# Redesigning a minibinder against HslJ

The target is heat shock protein HslJ from Pedobacter.

Target sequence: MKNLFFAFVIILGLSSCAKELDTATKNNSKWVLTEWPGRIMPTAAQATLNISEGNKIGGKAFCNTYGGNASFNGNSIQFSQLFSTKMFCNELAEAETKFTADLQSVNSGSVAGGKLSLMKDGQVLMVFSKAE

Starting binder sequence: SYYEKYLRSYYLYMYYAAEEEYYFEQAMIVNDILSQGGNLSEEERQRLQQLFQELIQKMQELDEKMDEALARMKRYARLMQ

Folding the sequences together gives this model.
């Protein structure tokens, strides 16, 4: 009997994390990339993720502007139909390519404490902080 | 002169970049309609999806023209030295 109560608490905890992600994605929200494990973060520019009604996304990939779509199902996240301007931005070009590739590879995420964590197979790729 | 060719390449690059921003904004508008268009008929949705792909293709064509203009601009800058 004690093990059943413990499992029930764990299930409730997972539902709370999915609810915070759902709330963050259904209200227009703006996020700035603040942690990028294993990558060199440019200091001269920012990468952003704006989530809008209809699961439309957009923002800056450091230099160029991008748009696209997201799908959310619980903690599962997929970004698709990414398109962008392609101005040449010298020192930022490699970071833009890596940011776009990392964003396309995301398959899950969570929101906690004003931070959006985007993950691939349980590994954190990017952490955004809420801008507004 | 190489300076005149440099300037022509610079203005072409700037013109193509501005055109790409215009098509990007149109693609954003069409994508917004598709994302929120619960009242779209299947025919209307297909037309908008086709328009979106055409806008993306135009941006890709401009990307190539911008790359060519940038390469020429860099080449003529070196030849002026």
């Amino acid at each position: 009997m004690k093990n059943l109560f413990f499992a029930f608490v764990i299930i409730l905890g997972l539902s709370s994390c999915a609810k915070e992600l759902d709330t963050a994605t259904k209200n227009n929200s703006k996020w700035v990339l603040t942690e990028w494990p294993g990558r060199i973060m440019p200091t001269a520019a920012q990468a952003t993720l704006n989530i809008s009604e209809g699961n439309k996304i957009g923002g800056k990939a450091f230099c160029n502007t991008y748009g696209g779509n997201a799908s959310f199902n619980g903690n599962s996240i997929q970004f698709s139909q990414l398109f962008s301007t392609k101005m040449f931005c010298n020192e930022l070009a490699e970071a833009e390519t890596k940011f776009t590739a990392d964003l396309q590879s995301v398959n899950s995420g969570s929101v906690a404490g004003g931070k959006l964590s985007l993950m691939k197979d349980g590994q954190v790729l990017m952490v955004f902080s809420k801008a507004e | 002169s190489y300076y005149e060719k440099y300037l022509r390449s610079y203005y072409l690059y700037m013109y193509y970049a501005a055109e790409e921003e215009y098509y990007f904004e149109q693609a954003m508008i069409v994508n917004d309609i598709l994302s929120q268009g619960g009242n779209l008929s299947e025919e209307e949705r297909q037309r908008l999806q086709q328009l979106f792909q055409e806008l993306i293709q135009k941006m890709q064509e401009l990307d190539e023209k911008m790359d060519e203009a940038l390469a020429r601009m860099k080449r003529y800058a070196r030849l002026m030295q």

Every structure and outcome here is a computed prediction, and none has been measured in the laboratory.

1. The first step changes Ala17 to Tyr and Glu21 to Leu in binder helix 1. Ala17 has no steady contact, and Glu21 only grazes target Thr85. The predicted effect on binding is favorable, and this variant becomes the current lead. Tyr17 lies against target Thr85 and Met87, while Leu21 remains at the margin. The ring probably covers surface that alanine cannot reach, though either replacement could contribute.

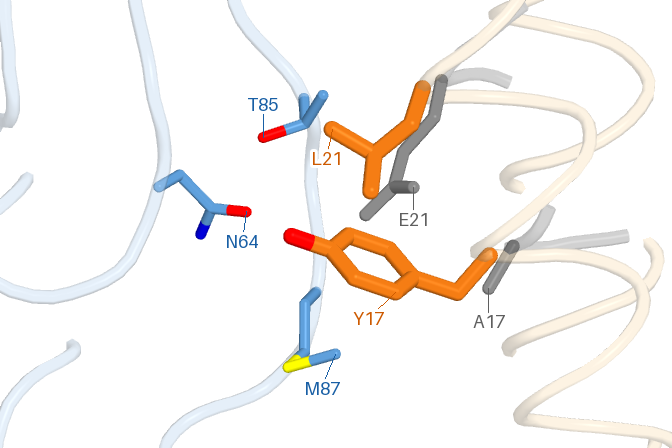
Ala17 to Tyr and Glu21 to Leu near target Asn64, Thr85 and Met87, with old side chains gray, new ones orange and target residues blue. Only one of the repeated predictions is pictured each time, with dashes for its possible hydrogen bonds; the text goes by what most predictions agree on, which may be fewer bonds.

2. Next come Phe24 to Val in helix 1 and Met59 to Gln in helix 2. Phe24 nestles among target Thr65, Tyr66, Phe83, Ser84 and Thr85, and Met59 skims the last two. This binder is predicted to stick far less well than the current lead. Val24 falls short of the target strand carrying Thr65 and Tyr66, and a new hydrogen bond from Gln59 to the target's Ser84 backbone apparently cannot compensate.

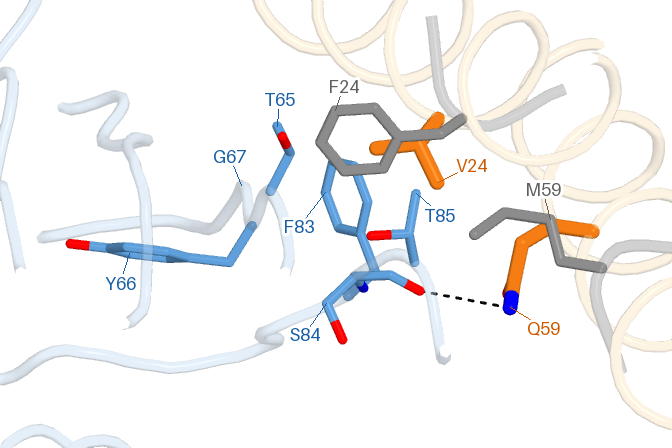
Phe24 to Val and Met59 to Gln, with target Thr65, Tyr66 and Phe83 through Thr85.

3. This step changes Phe24 to Met and Asn31 to Arg. In the current lead, Phe24 spans the target's strand and loop, and Asn31 touches target Phe83. The variant shows poorer predicted binding. Met24 keeps most of the ring's partners and Arg31 hydrogen-bonds to the target backbone at Ile57 and Gly68, but binder Ala27, Met28 and Ser35 each lose a contact. Flexible side chains may seat the helix less well.

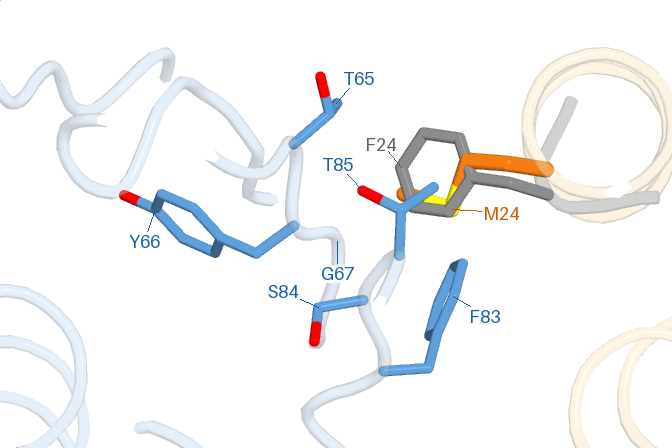
Phe24 to Met, with target Thr65, Tyr66 and Phe83 through Thr85.

4. The binder takes Ala27 to Val and Met66 to Ala, at positions resting on target Phe83 and Met87 respectively. With these in place, it is predicted to underperform the current lead by a wide margin. Val27 still meets Phe83, but Ala66 loses touch with the target, and binder Met28 leaves target Gly67. Lost methionine packing, crowding by the branched valine, or both could be responsible.

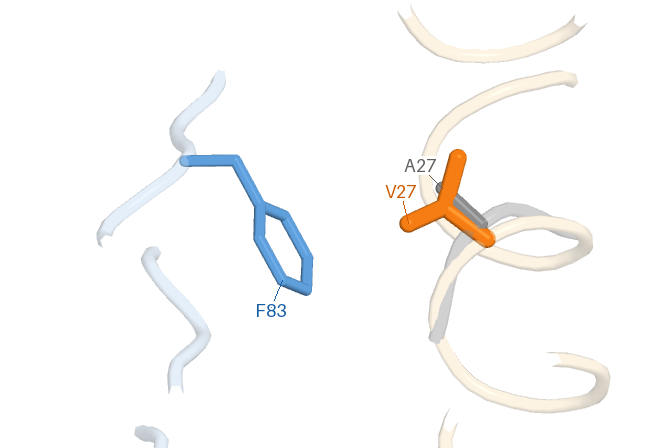
Ala27 to Val beside target Phe83.

5. Tyr17 to Ala is paired with Asn31 to Tyr. Tyr17 covers target Thr85 and Met87, while Asn31 sits against target Phe83. In the model, this variant binds much less tightly. Ala17 retains only Met87. Tyr31 reaches target Lys56, Gly68 and Gln81, but binder Ser35 loses its hydrogen bond to target Asn69. Reduced coverage at position 17 would fit the first step, although bulk at 31 may also hurt.

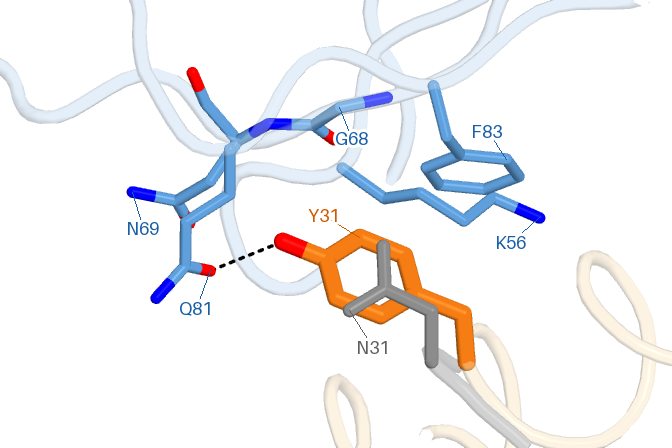
Asn31 to Tyr among target Lys56, Gly68, Asn69, Gln81 and Phe83.

6. The replacements are Glu20 to Asn and Met59 to Leu. Glu20 touches target Thr85 and hydrogen-bonds to the Lys86 backbone, while Met59 hardly reaches that loop. Binding is predicted to go up, and both are carried forward. Asn20 bonds to the target backbone at both Ser84 and Lys86, and Leu59 settles against target Phe83. A short amide that can donate and accept hydrogen bonds plausibly suits exposed backbone, as leucine suits an aromatic ring.

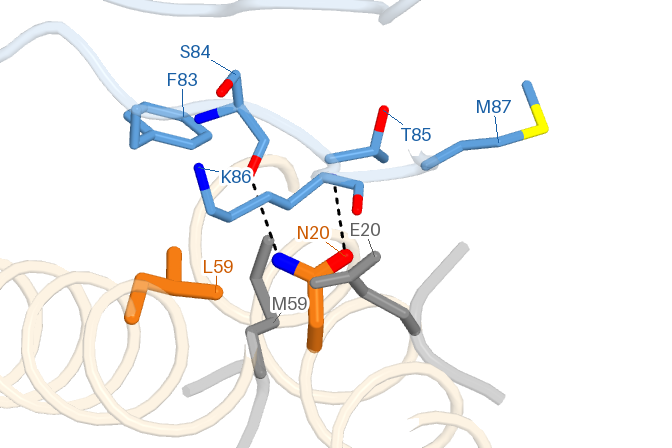
Glu20 to Asn and Met59 to Leu along target Phe83 through Met87.

7. Helix 2 receives Leu59 to Ala and Asp67 to Glu. Leu59 leans on target Phe83, and Asp67 forms a salt bridge with target Lys86. The computed effect on binding is strongly unfavorable. The binder cannot be placed reliably on the target, so its new contacts are unknown. Removing nonpolar bulk beside Phe83 and lengthening the acid are both reasonable suspects.

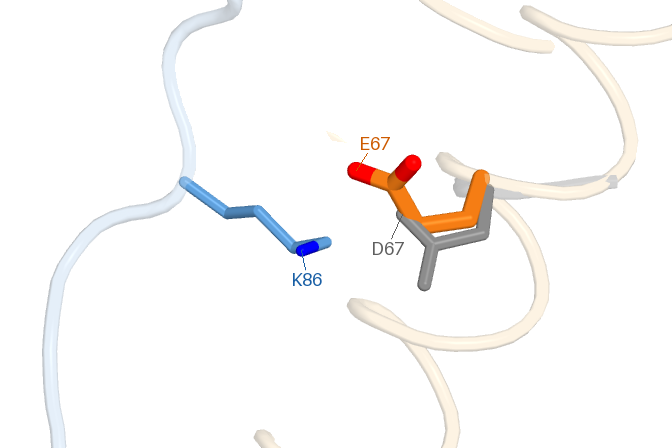
Asp67 to Glu near target Lys86, with the variant laid onto the earlier design's pose.

8. This step makes Tyr17 to Phe and Ile56 to Ala. Tyr17 now lies along target Lys86 and Met87, and Ile56, in helix 2, meets target Gln81 and Phe83. The resulting binder is expected to hold the target far less well than the current lead. Phe17 keeps the tyrosine's partners, whereas Ala56 loses contact and binder Gln53 no longer bonds to Gln81. That points toward the missing isoleucine, without ruling out the missing hydroxyl.

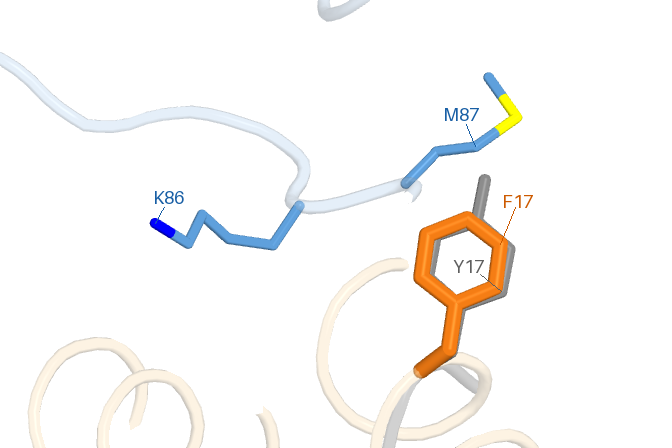
Tyr17 to Phe beside target Lys86 and Met87.

9. Helix 1 takes Asn20 to His and Ala27 to Leu. Asn20 bonds to the target backbone at Ser84 and Lys86, and Ala27 faces target Phe83. The variant shows weaker modelled binding. His20 touches the loop but makes neither hydrogen bond, while Leu27 stays on Phe83 and binder Phe24 parts from target Tyr66. Histidine probably lacks the amide's geometry, and the larger leucine may nudge the helix.

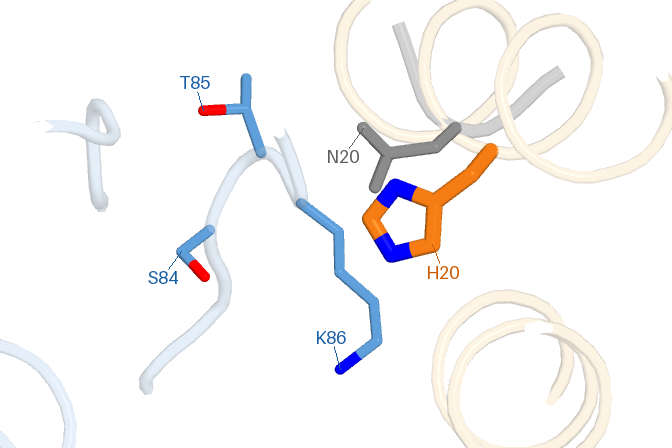
Asn20 to His with target Ser84, Thr85 and Lys86.

10. Gln53 to Tyr and Asp67 to Trp alter polar sites in helix 2. Gln53 hydrogen-bonds to target Gln81, and Asp67 pairs with target Lys86. With both in place, predicted binding falls well short of the current lead's. Neither ring finds a steady partner, and binder Ile56 comes away from Gln81. These sites seem to depend on polar pairing that aromatic bulk does not replace.

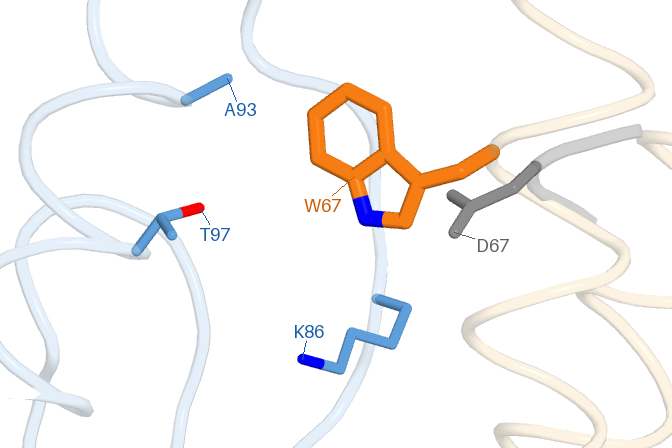
Asp67 to Trp with target Lys86, Ala93 and Thr97.

11. Next are Phe24 to Leu and Phe52 to Leu. Both rings touch target Phe83, with Phe24 extending to target Thr65 and Tyr66, and Phe52, from helix 2, to target Gln81. The binder is predicted to bind much less tightly. No dependable arrangement of the complex emerges, so contacts cannot explain the result. Leucine is nonpolar too, which suggests that ring size or shape matters at one or both sites.

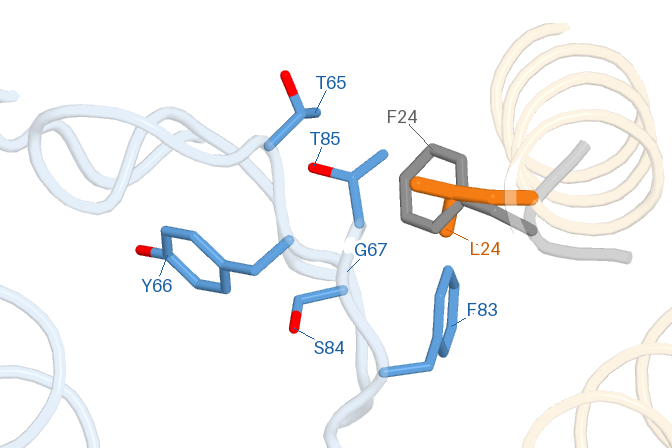
Phe24 to Leu, with target Thr65, Tyr66 and Phe83 through Thr85.

12. The binder receives Tyr13 to Glu and Lys74 to Ile. Tyr13, in helix 1, hydrogen-bonds to the target backbone at Lys86 and Phe88, and Lys74, in helix 2, rests on that same Phe88. Binding is predicted to stay about flat, and the current lead is kept. Neither new residue holds a contact, so the original interactions at this end of the interface may contribute little.

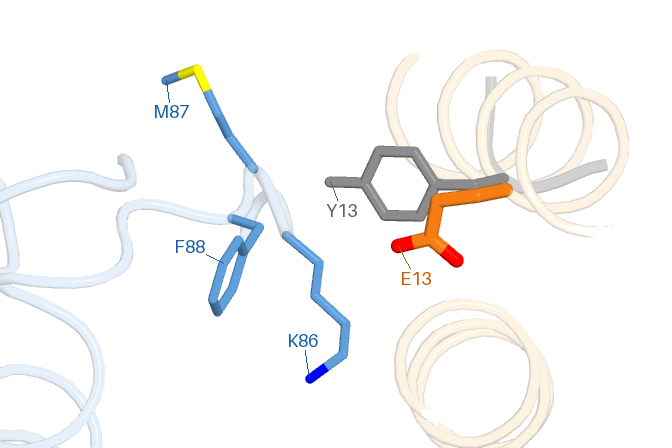
Tyr13 to Glu near target Lys86, Met87 and Phe88.

13. Asn20 to Gln comes with Lys74 to Leu. Asn20 bridges the backbone of target Ser84 and Lys86, while Lys74 touches target Phe88. The predicted effect on binding is markedly unfavorable. Gln20 keeps the Lys86 bond but misses Ser84, Leu74 makes no steady contact, and binder Tyr17 and Leu21 lose some packing. Since position 74 seemed tolerant in the previous step, glutamine's extra methylene is the likelier cause.

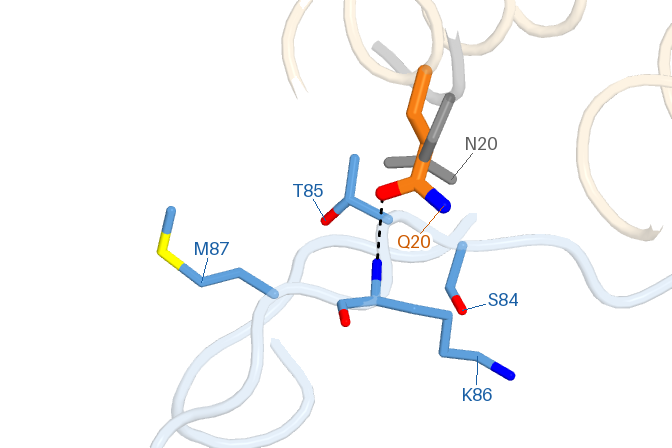
Asn20 to Gln along target Ser84 through Met87.

14. This step changes Phe24 to Glu and Met66 to Phe. Phe24 occupies its site by target Tyr66 and Phe83, and Met66 now lies against target Lys86. This binder is predicted to stick far more weakly than the current lead. It shifts on the target, leaving Glu24 against target Thr85 and Lys86, and Phe66 without a steady partner. The cost of burying a carboxylate where the ring sat could explain the move.

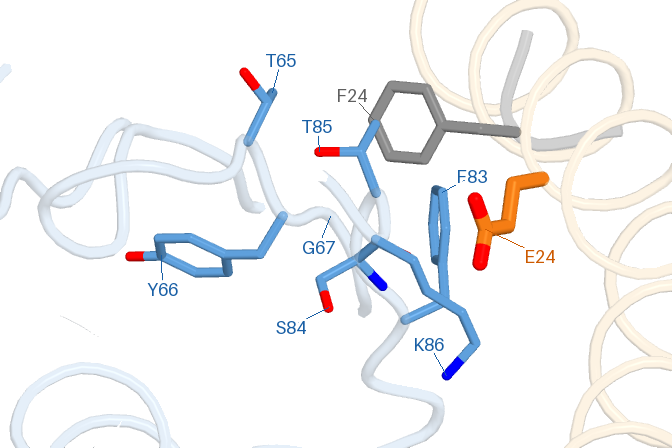
Phe24 to Glu, with target Thr65, Tyr66 and Phe83 through Lys86.

15. Met28 to Leu and Leu59 to Lys involve residues that meet target Phe83 from different helices. The variant shows poorer computed binding. Leu28 preserves that contact, but Lys59 trades it for a hydrogen bond to the target's Ser84 backbone, and binder Asn20 loses its hold on the loop. As with glutamine earlier, a polar residue at 59 seems to gain little from this bond, and here it may compete with Asn20.

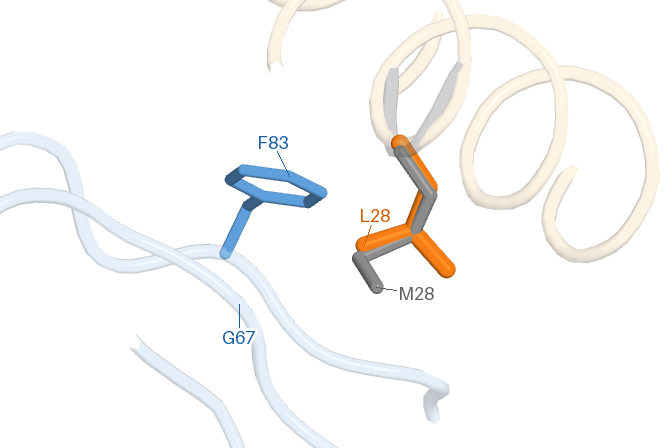
Met28 to Leu near target Gly67 and Phe83.

16. The replacements are Asn31 to Ser and Asp67 to Glu. Asn31 now touches target Lys56 and hydrogen-bonds to target Asn69 and the Gly68 backbone, while Asp67 pairs with target Lys86. With these in place, the binder is expected to underperform the current lead. Ser31 only brushes Lys56 and Asn69, and Glu67 forms no salt bridge. Serine is probably too short, and glutamate may put the same charge in a less useful place.

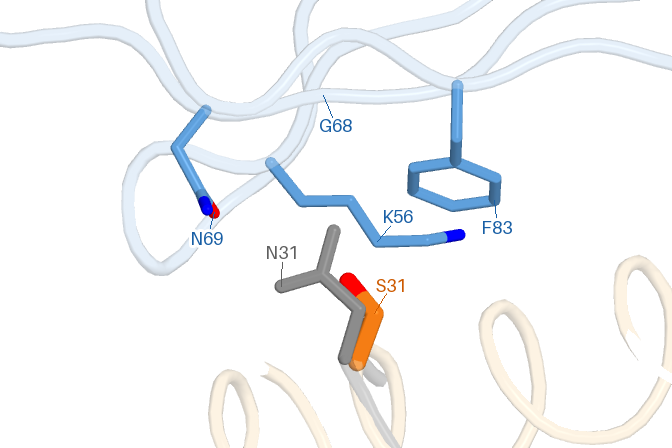
Asn31 to Ser among target Lys56, Gly68, Asn69 and Phe83.

17. Leu21 to Phe accompanies Asp67 to Pro. Leu21 by now rests on target Thr85, and Asp67 engages target Lys86. The modelled binder binds much less tightly. Phe21 still meets Thr85, but Pro67 loses the salt bridge, although binder Asp63 forms one with the same lysine. Proline lacks the backbone hydrogen that helical bonding needs, so it may distort helix 2.

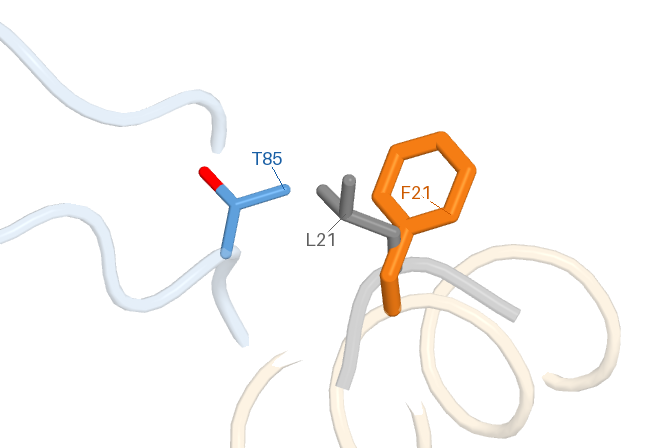
Leu21 to Phe beside target Thr85.

18. The binder takes Asp32 to Glu in helix 1 and Leu70 to Glu in helix 2. Asp32 makes a salt bridge with target Lys56, and Leu70 touches target Phe88. Binding is predicted to rise, making this the current lead. Both glutamates preserve those interactions. Binder Tyr10 and Met73 now also reach Phe88, while Lys74 leaves it and Tyr13 loses its bond to that residue's backbone. Better reach toward Lys56 or repacking around Phe88 could account for the gain.

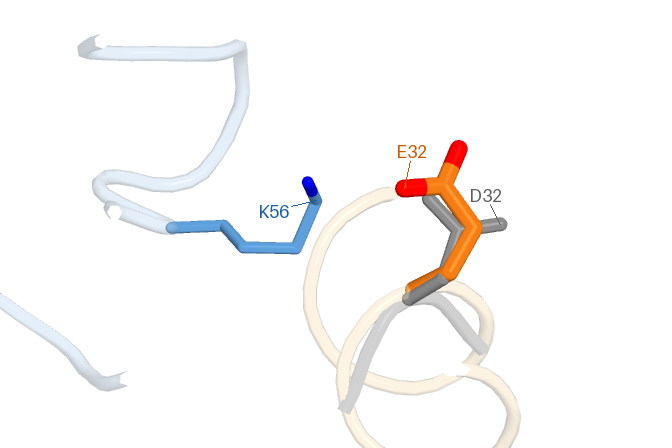
Asp32 to Glu beside target Lys56.

19. Gln53 to Thr is combined with Asp67 to Glu. Gln53 hydrogen-bonds to target Gln81, and Asp67 pairs with target Lys86. The predicted effect on binding is unfavorable. Neither new residue keeps a steady contact, and binder Ile56 also loses Gln81. Threonine likely lacks the reach, and glutamate again fails to reproduce the aspartate's salt bridge.

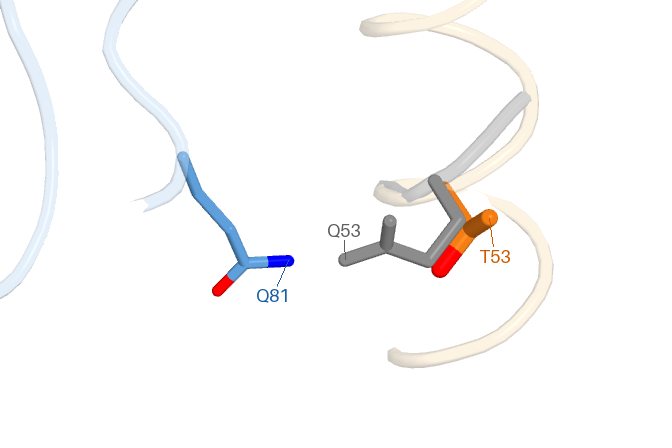
Gln53 to Thr near target Gln81.

The best design is the one from step 18, predicted to bind far better than the start. It carries Ala17 to Tyr, Glu20 to Asn, Glu21 to Leu, Asp32 to Glu, Met59 to Leu and Leu70 to Glu.

Final binder sequence: SYYEKYLRSYYLYMYYYAENLYYFEQAMIVNEILSQGGNLSEEERQRLQQLFQELIQKLQELDEKMDEAEARMKRYARLMQ

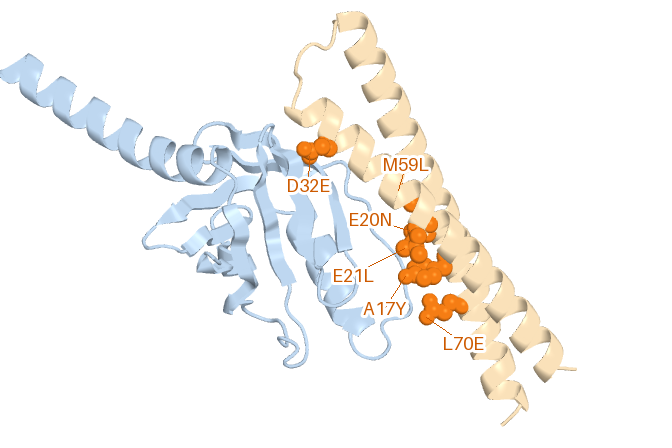
The final complex, with the target pale blue, the binder pale orange and side chains that differ from the start as orange spheres.

Because the replacements come in pairs, preferences at single positions remain inferences. The predictions favor a binder that surrounds target Phe83 with fitted nonpolar side chains: phenylalanines at 24 and 52, a small alanine at 27, methionine at 28, isoleucine at 56 and leucine at 59. Binder Phe24 looks central, since it spans the target's loop and neighboring strand, and every variant replacing it fares worse. Farther along the loop, the favored design lays Leu21 against target Thr85 and an aromatic residue at 17 against target Lys86 and Met87.

For polar contacts, the predictions favor closely matched lengths. These are asparagine at binder position 20 for the loop backbone, asparagine at 31 for target Gly68 and Asn69, glutamine at 53 for target Gln81, and aspartate at 67 for target Lys86. Either acid at 32 reaches target Lys56, and the best design has glutamate both there and at 70. Binder positions 13 and 74 appear more forgiving. The predictions argue against shrinking or charging the nonpolar cluster, enlarging position 27, putting proline within helix 2, and resizing a well-placed polar side chain at 20, 31, 53 or 67, even when its chemistry is preserved.